# Reading an Interface: A Nanobody Against Pyridoxal Phosphate Homeostasis Protein

The target is pyridoxal phosphate homeostasis protein from Clostridia, a member of a family that binds the vitamin B6 cofactor. The binder is a nanobody, a single antibody domain. All structures and outcomes here are computed from models of the interface; none was measured in an experiment. Numbering runs sequentially along each chain.

Target: MENYVYIENNLKSLTEEISSLAEKVGRRVTLVSVTKSGTDEELIALCRAGASDVGENRPQELVRRGTLLSEQGLSPRLHEIGNLQRNKVKYIIDRVALIHSLDSEPLAAEIDRQAKRVGRRVPVLIEINSGREEAKGGIMPECAEQFAEAVRKYENLSLSGVMTMGPALDKEEELRPYFRLTKEIFDNLEKKGYFEGDGILSMGMSDSYRVAIEEGSTLVRVGRRLFSKE
Starting nanobody: EVQLQASGGGFVQPGGSLRLSCAASGATFNNNGMGWFRQAPGKEREFVSAIDLISDDSHYYADSVKGRFTISRDNSKNTVYLQMNSLRAEDTATYYCAWGHVFRGSYIYNYWGQGTQVTVSS

Predicted complex (target, then binder):
């Protein structure tokens, strides 16, 4: 039988590091465990070890693994962290805790319609294209406020903050300007009252969460380290 | 393991009434709520009503049932009821109950019961 102590140790180590970094900046930081590279057994072990938030890129995997976890008596919050096509919204809308990737009004309308069907107000984050990369999704930084205003008309969306991935760069320090820009957008939207409840700033991944926390992140998405066997 | 048992369906004439019950057993979590959903043949499952079991006892209803349906709970049991009055043919569906967890003011329904059939026909 496989021993999953490495999962327990990896989660504990990562959680302690994030907590230490967050304490230095006087903020709480949520870890979303990115689980796409883990097996189903590793996912179960991770949740039993105390992971409260897990992220899936693909909607069908979010559904399948959400069901698998429920069958094991586990109910972590399920995050949709990848691109979300409109035709996939119906499959996740009854179980998704937070959609990180809202980047168009057609998608907002579809989430709203499906959320109403299931009696929910679904938390969403606006994805910011902080690197200004035309080939990628996300709202251009200068359009963020206009888009947030458009999102307000959707009664079944709960606009809860923003997300960015930043450009693909070799050194985490090079991401600092992009996280800082996204923090500025977040602060402006929060000051103007666009968010329901405390705002969520989702930025920072496996190679960048330390800089992201320094620059104001409230939620980091880390996966690769959790499943490493040394 | 949470187990949900829905009951009380049946045949009724338009304008009639039925009372559905949903009993929950097994482990429960804080900030729990229960919801009723329905699915007519050929349609997607849709929200009917929900109740907050932990906090302020808030009640929620789909527009199509407001004023006709009332959700309630038994103070001494882990059971939720749906009183359905002034029933119409369009209320014909399989009714499901679901157990939810709250996140940022919204229920996420992780546990579902077997359905109970409601048929409204003259």
């Amino acid at each position: 039988m496989e021993n999953y102590v490495y999962i327990e140790n990896n989660l504990k180590s990562l959680t302690e590091e994030i907590s230490s970094l967050a304490e230095k900046v006087g903020r709480r930081v949520t870890l979303v465990s990115v689980t796409k590279s883990g097996t189903d057994e590793e996912l179960i072990a991770l949740c039993r070890a105390g992971a409260s938030d897990v992220g899936e890129n693909r909607p069908q995997e979010l559904v399948r693994r959400g069901t698998l976890l429920s069958e094991q008596g586990l109910s972590p919050r399920l995050h949709e962290i990848g691109n979300l096509q409109r035709n996939k919204v119906k499959y996740i809308i009854d179980r998704v805790a937070l959609i990180h990737s809202l980047d168009s009004e057609p998608l907002a309308a579809e989430i709203d319609r499906q959320a109403k069907r299931v009696g929910r107000r679904v938390p969403v984050l606006i994805e910011i294209n902080s690197g200004r990369e035309e080939a990628k999704g996300g709202i251009m930084p200068e359009c963020a406020e206009q888009f947030a205003e458009a999102v307000r008309k959707y009664e079944n969306l709960s606009l809860s903050g923003v997300m960015t991935m930043g450009p693909a760069l070799d050194k985490e320090e090079e991401l600092r300007p992009y996280f800082r820009l996204t923090k500025e957008i977040f602060d402006n939207l929060e000051k103007k009252g666009y968010f329901e409840g405390d705002g969520i700033l989702s930025m920072g991944m496996s190679d960048s969460y330390r800089v992201a926390i320094e620059e104001g992140s409230t939620l980091v998405r880390v996966g690769r380290r959790l499943f490493s066997k040394e | 393991e949470v187990q949900l048992q829905a009951s009380g369906g049946g045949f009724v004439q338009p304008g009639g009434s039925l009372r559905l019950s949903c009993a929950a057993s097994g482990a429960t979590f804080n900030n729990n709520g229960m919801g009723w959903f329905r699915q007519a043949p050929g349609k997607e499952r849709e929200f009917v009503s929900a109740i907050d079991l932990i906090s302020d006892d808030s009640h929620y209803y789909a527009d199509s049932v407001k004023g006709r349906f009332t959700i309630s709970r038994d103070n001494s049991k882990n059971t939720v009821y749906l009183q359905m009055n002034s029933l119409r043919a369009e209320d014909t569906a399989t009714y499901y109950c679901a157990w939810g967890h709250v996140f940022r003011g919204s229920y996420i329904y992780n546990y579902w019961g077997q359905g109970t059939q409601v048929t409204v026909s003259s």

In the starting model, the nanobody leans on the target with two surfaces. One is framework: F37 and F47 pack against target V118, E44 pairs its charge with target R117, and R45 does the same with target D94. The other is the long CDR3 loop. There F103 packs on target R77 and A97, and I108 on R95 and A97. R104 reaches P123, S160, E196, D198 and I200, while S106 hydrogen-bonds to R120 and R121. The backbones of Y109 and target D94 are also bonded.

Each round asks about one or more swaps made together on the running best, the strongest design so far by prediction. Try to answer before reading the result.

## Round 1: positions 29, 103 and 104

What is the expected binding outcome of F to Y at position 29, F to M at position 103 and R to K at position 104?

Result: Probably much diminished binding; the starting design remains the running best. F29, in CDR1, has no steady target contact. In CDR3, F103 packs on target R77 and A97, and R104 bonds to S160 and to the backbone of E196 and D198. The variant has no reliable modelled pose, so its new contacts can't be read. One plausible factor is that methionine lacks phenylalanine's aromatic ring, but the three swaps can't be separated.

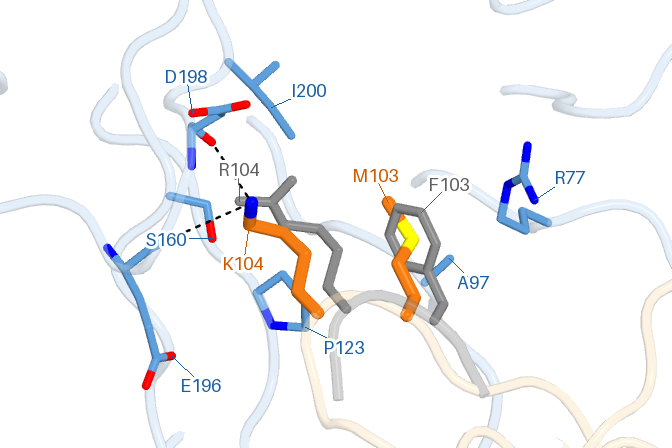
R to K at position 104 and F to M at position 103, with target residues R77, A97, P123, S160, E196, D198 and I200. Throughout, dashed lines are the polar contacts of just the one model drawn; the text goes by what most predictions agree on, which may be fewer bonds.

## Round 2: position 111

Suppose Y to K at position 111 were present. Would this nanobody become a poorer binder of the target?

Result: No, it is predicted to be about as good as before, and the running best stays as it is. Y111 lies at the end of CDR3, where it only grazes target S70 and G73. K111 still grazes S70. With so little contact at stake on either side, a flat prediction is unsurprising.

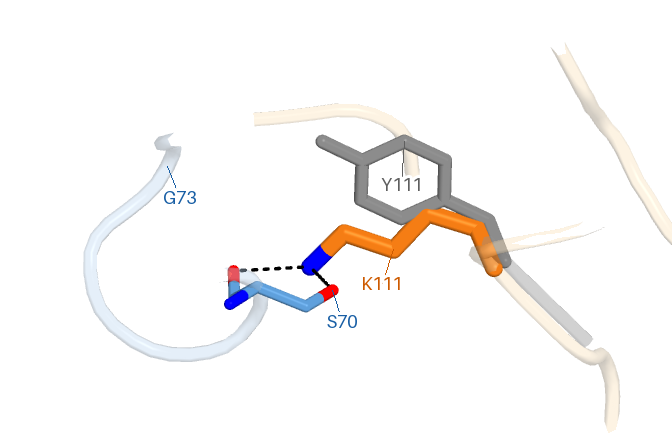
Y to K at position 111, near target residues S70 and G73.

## Round 3: positions 52 and 101

Say whether D to T at position 52 together with H to Y at position 101 raises binding.

Result: It does, by prediction, and the pair is carried forward as the new running best. Position 52, in CDR2, has no steady target contact before or after. Position 101, in CDR3, changes more: H101 has only a slight touch on target S75, whereas Y101 packs on R77. Tyrosine's larger aromatic ring probably suits the arginine side chain, though the gain can't be assigned to one swap with certainty.

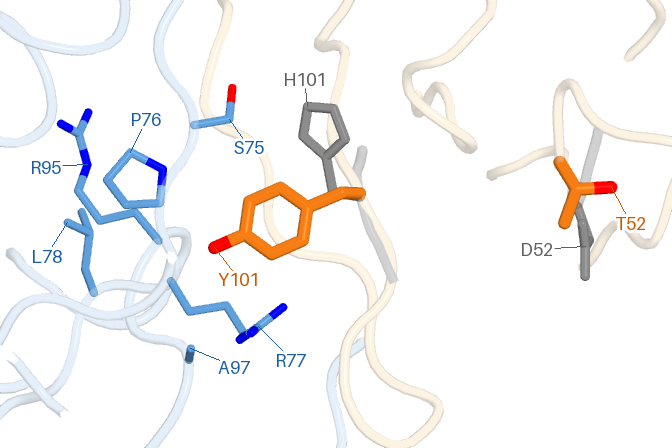
H to Y at position 101 and D to T at position 52, with target residues S75, P76, R77, L78, R95 and A97.

## Round 4: positions 104, 107 and 111

Is the effect of R to K at position 104, Y to E at position 107 and Y to W at position 111 on affinity positive, negative, or null?

Result: Negative, with a large predicted loss, so the running best is kept. All three positions are in CDR3. K104 keeps its bonds to the backbone of target E196 and D198 but loses the one to S160. E107 gives up the bond from its own backbone to R120. W111, by contrast, gains a bond to the backbone of S70 and packs on S75. These mixed changes only partly explain so large a drop, and they don't show which swap is responsible.

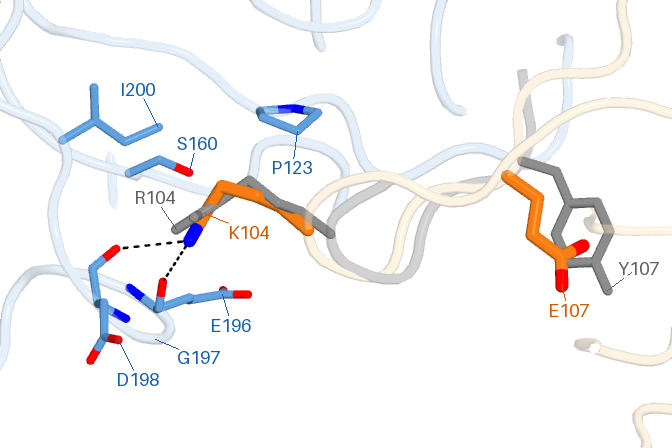
R to K at position 104 and Y to E at position 107, with target residues P123, S160, E196, G197, D198 and I200.

## Round 5: positions 103 and 111

Is the variant with F to L at position 103 and Y to L at position 111 a poorer binder of the target than the running best?

Result: Yes, a far poorer binder by prediction, and it is set aside. L103 still packs on target R77 and A97, and L111 still packs on S70. The one listed loss is nearby, where R104 no longer packs on I200. Both swaps replace an aromatic ring with a smaller greasy chain, which may weaken the packing even though the same neighbors are touched.

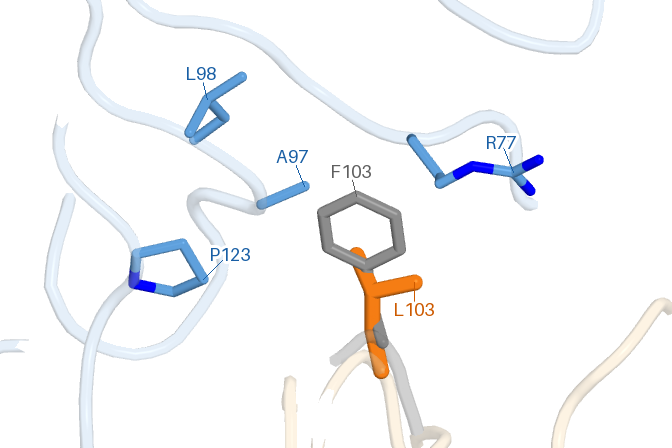
F to L at position 103, with target residues R77, A97, L98 and P123.

## Round 6: position 107

What is the expected binding outcome of Y to L at position 107?

Result: Probably improved binding; L107 joins the running best. This CDR3 residue meets the target through its backbone, which bonds to target R120, and that bond is the same before and after. The side chain makes no listed contact in either case. The gain therefore belongs to this single swap, but the contacts don't explain it.

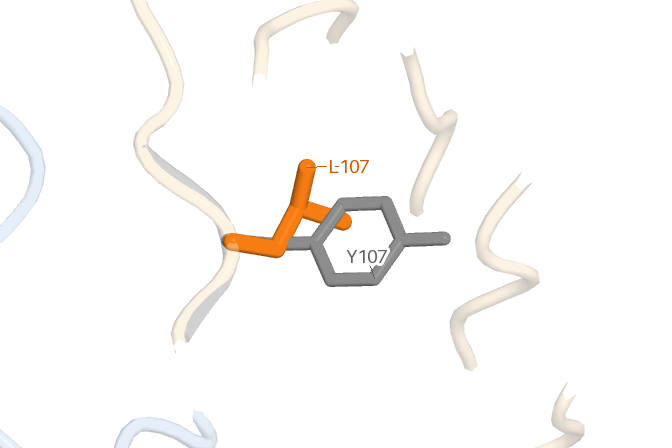
Y to L at position 107, where no target residue is close enough to be drawn.

## Round 7: positions 101, 106 and 111

Suppose Y to P at position 101, S to I at position 106 and Y to K at position 111 were present. Would this nanobody become a poorer binder of the target?

Result: Yes, a much poorer one by prediction, and the running best is unchanged. In CDR3, Y101 packs on target S75 and R77 and bonds to the backbone of P76. S106 bonds to R120 and to the backbone of R121, and Y111 bonds to the backbone of S70. The variant gives no trustworthy pose. Isoleucine's side chain can't hydrogen-bond as serine's does, which may contribute, but the shares of the three swaps are unknown.

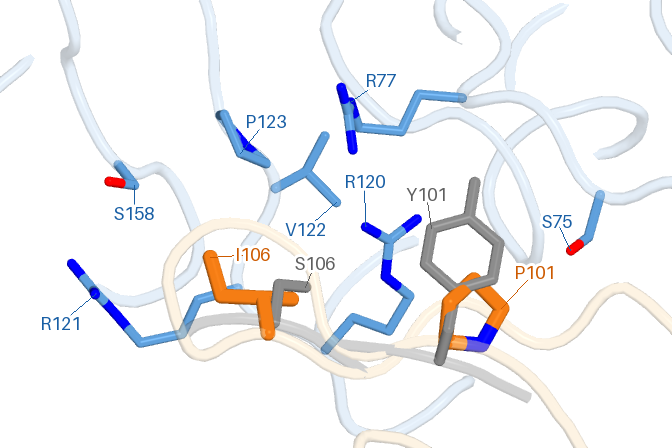
S to I at position 106 and Y to P at position 101, with target residues S75, R77, R120, R121, V122, P123 and S158.

## Round 8: positions 30, 108 and 110

Say whether N to G at position 30, I to V at position 108 and N to Q at position 110 raise binding together.

Result: They do, by prediction, and all three enter the running best. Position 30, in CDR1, has no steady contact either way. In CDR3, the smaller V108 keeps its packing on target R95 but loses A97. N110 bonds to S70 through its backbone and to S75; Q110 bonds to S70, S75 and the backbone of L74, and packs on both serines. Glutamine's longer polar side chain is the likeliest source of the gain, though the swaps weren't tested apart.

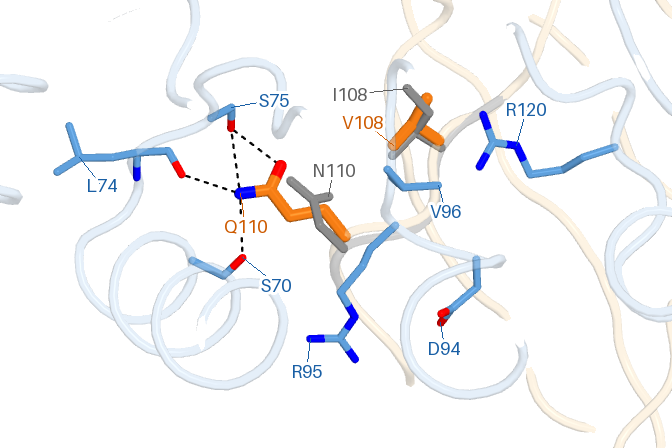
I to V at position 108 and N to Q at position 110, with target residues S70, L74, S75, D94, R95, V96 and R120.

## Round 9: position 33

Is the effect of G to A at position 33 on affinity positive, negative, or null?

Result: Negative, a plain predicted loss, so G33 stays in the running best. This CDR1 residue touches nothing on the target in either form. The changes appear elsewhere: Q110 loses its bonds to target S75 and the backbone of L74, while S106 gains packing on P123. Alanine's extra bulk may disturb the nanobody's own packing and so reach the interface indirectly.

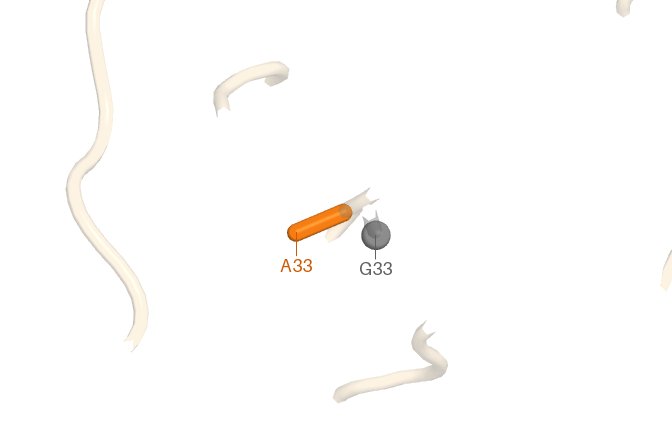
G to A at position 33, where no target residue is close enough to be drawn.

## Round 10: position 56

Is the D to S variant at position 56 a poorer binder of the target than the running best?

Result: No, an equivalent binder by prediction; the running best is retained. D56 is in CDR2 and has no steady target contact, and neither does S56. Removing a negative charge here appears to matter little, as might be expected of a residue away from the interface.

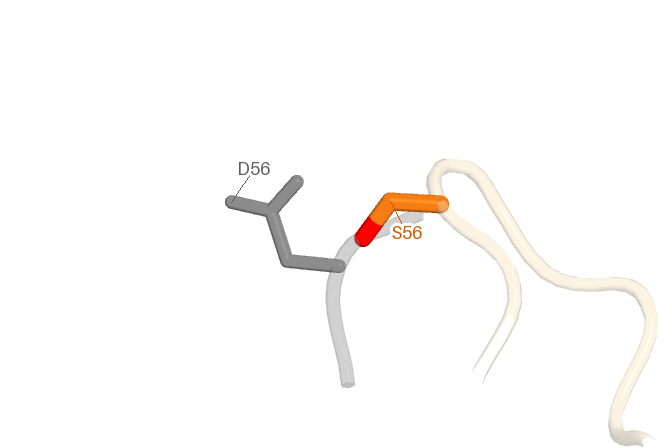
D to S at position 56, where no target residue is close enough to be drawn.

## Round 11: positions 101 and 104

What is the expected binding outcome of Y to W at position 101 together with R to W at position 104?

Result: Probably unchanged binding, and the running best stays in place. In CDR3, Y101 packs on target R77, while W101 packs on S75 and bonds to it. R104 gives up its bonds to S160, E196 and D198; W104 instead packs on R77, H79, A97, L98 and I200. Broad aromatic packing may offset the lost polar contacts, but the pair can't show what either swap does alone.

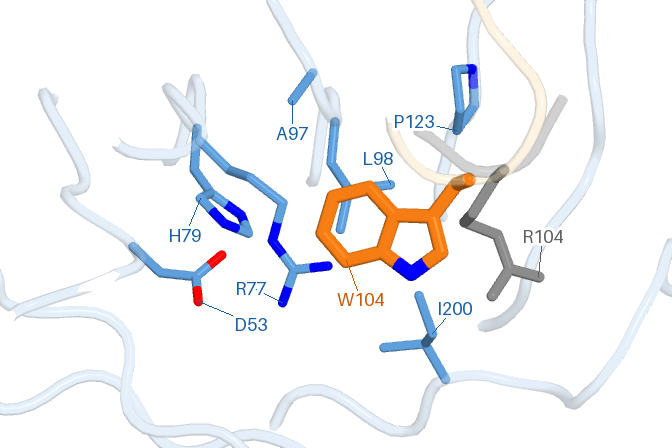
R to W at position 104, with target residues D53, R77, H79, A97, L98, P123 and I200.

## Round 12: positions 29 and 109

Suppose F to H at position 29 and Y to L at position 109 were present. Would this nanobody become a poorer binder of the target?

Result: Yes, a poorer one by prediction, and the running best holds. Position 29, in CDR1, has no steady contact before or after. In CDR3, L109 keeps the backbone-to-backbone bond with target D94. Nearby, however, L107 loses its backbone bond to R120, and Q110 loses its bonds to S75 and the backbone of L74. Losing tyrosine's large aromatic side chain may unsettle this stretch, but the change at position 29 can't be excluded.

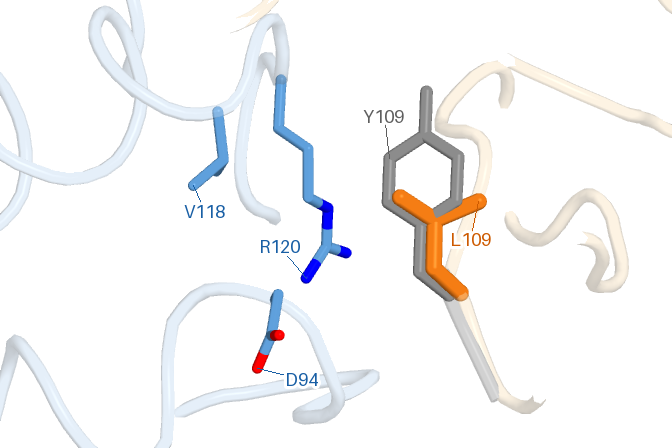
Y to L at position 109, with target residues D94, V118 and R120.

## Round 13: positions 101 and 107

Say whether Y to R at position 101 together with L to F at position 107 raises binding.

Result: It doesn't; it lowers predicted binding by a large margin, and the running best is unaltered. In CDR3, Y101 packs on target R77, and L107 bonds to R120 through its backbone. No dependable pose emerges for the variant. R101 would bring a positive charge near the positive R77, a likely source of repulsion, though F107 may also contribute.

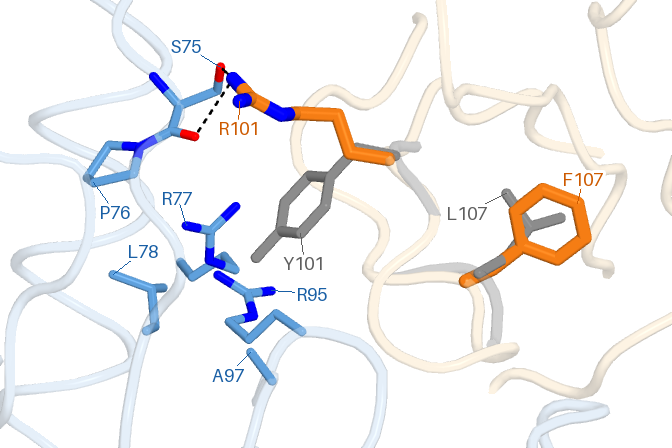
Y to R at position 101 and L to F at position 107, with target residues S75, P76, R77, L78, R95 and A97.

## Round 14: positions 106 and 108

Is the effect of S to Q at position 106 and V to K at position 108 on affinity positive, negative, or null?

Result: Negative, with a large predicted loss; neither swap is kept. In CDR3, S106 bonds to target R120 and the backbone of R121, and V108 packs on R95. The variant's pose is too uncertain to show what replaces these contacts. Lysine near R95 sets like charges together, a probable handicap, but the effect of Q106 can't be separated from it.

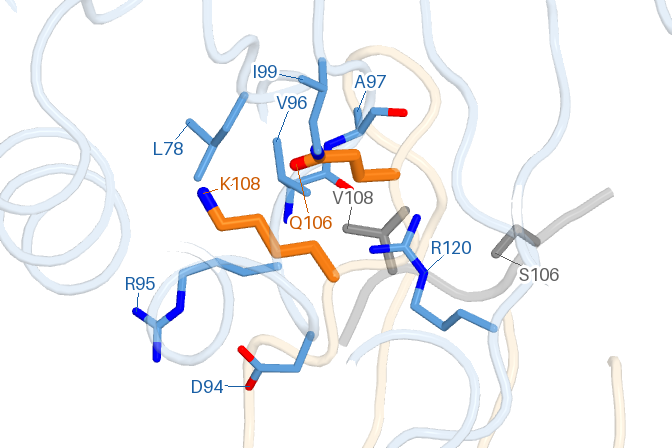
V to K at position 108 and S to Q at position 106, laid onto the earlier design's pose, with target residues L78, D94, R95, V96, A97, I99 and R120.

## Round 15: positions 107 and 109

Is the variant with L to Y at position 107 and Y to H at position 109 a poorer binder of the target than the running best?

Result: Yes, a far poorer binder by prediction, so the running best stands. In CDR3, Y107 keeps the backbone bond to target R120. H109 keeps the backbone pairing with D94 and adds a side-chain bond to that residue's backbone. Q110, though, loses its bonds to S75 and the backbone of L74. Histidine's smaller side chain may support the loop less well than tyrosine's, but Y107 changed too.

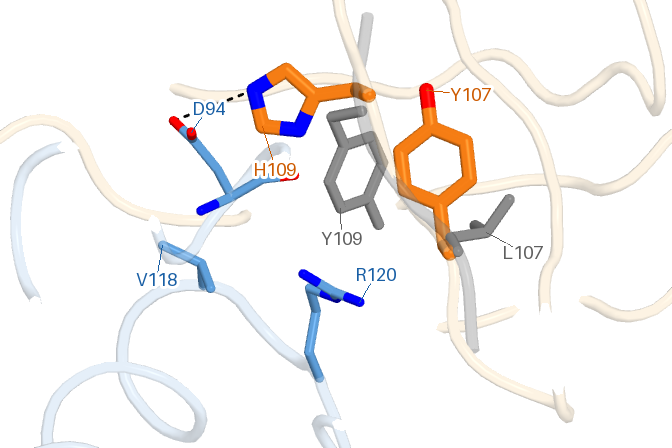
Y to H at position 109 and L to Y at position 107, with target residues D94, V118 and R120.

## The final design

The overall best is the design from round 8, predicted to be far better than the start. It carries G30, T52, Y101, L107, V108 and Q110.

Final nanobody: EVQLQASGGGFVQPGGSLRLSCAASGATFGNNGMGWFRQAPGKEREFVSAITLISDDSHYYADSVKGRFTISRDNSKNTVYLQMNSLRAEDTATYYCAWGYVFRGSLVYQYWGQGTQVTVSS

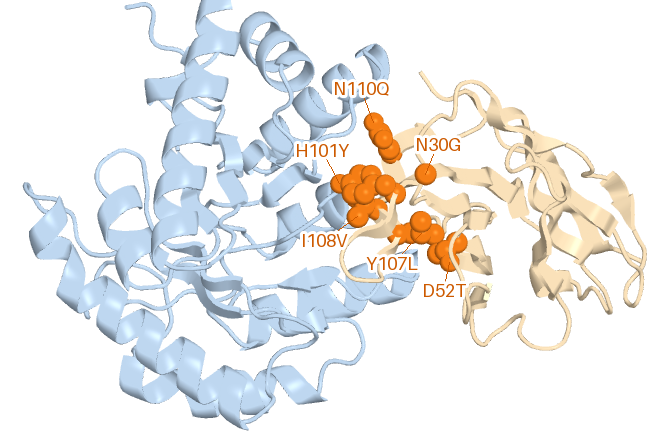
The whole final complex, with the target pale blue, the nanobody pale orange and the side chains that differ from the start shown as orange spheres.

## What this target wants from a binder

The predictions favor a CDR3 that combines aromatic packing with well-placed polar groups, beside a framework patch (F37, E44, R45 and F47) that meets target R117, V118 and G119 and was never varied.

Position 101 favors a neutral aromatic side chain near target S75 and R77. Tyrosine came in with a gain, and tryptophan held level alongside W104; arginine and proline appeared only in variants with large losses. Position 103 favors phenylalanine, since both leucine and methionine accompanied large losses. Position 104 suits arginine, with its many polar contacts; tryptophan may be an alternative, while lysine fared badly in company.

Position 106 seems to want a small polar residue such as serine, close to R120 and R121. Position 107 favors leucine over tyrosine, the clearest single-swap gain, although its contacts don't say why. Position 108 suits a modest greasy side chain against R95, position 109 tyrosine, and position 110 a glutamine long enough to reach S70, L74 and S75. Position 111 is less settled: lysine alone was neutral in an early design, but later changes there came with others and with losses.

Above all, avoid adding positive charge opposite target R77 and R95, and avoid trimming the aromatic side chains of CDR3. Residues away from the interface also deserve care: D56 tolerated serine, but G33 did not tolerate even alanine's small addition without a predicted cost.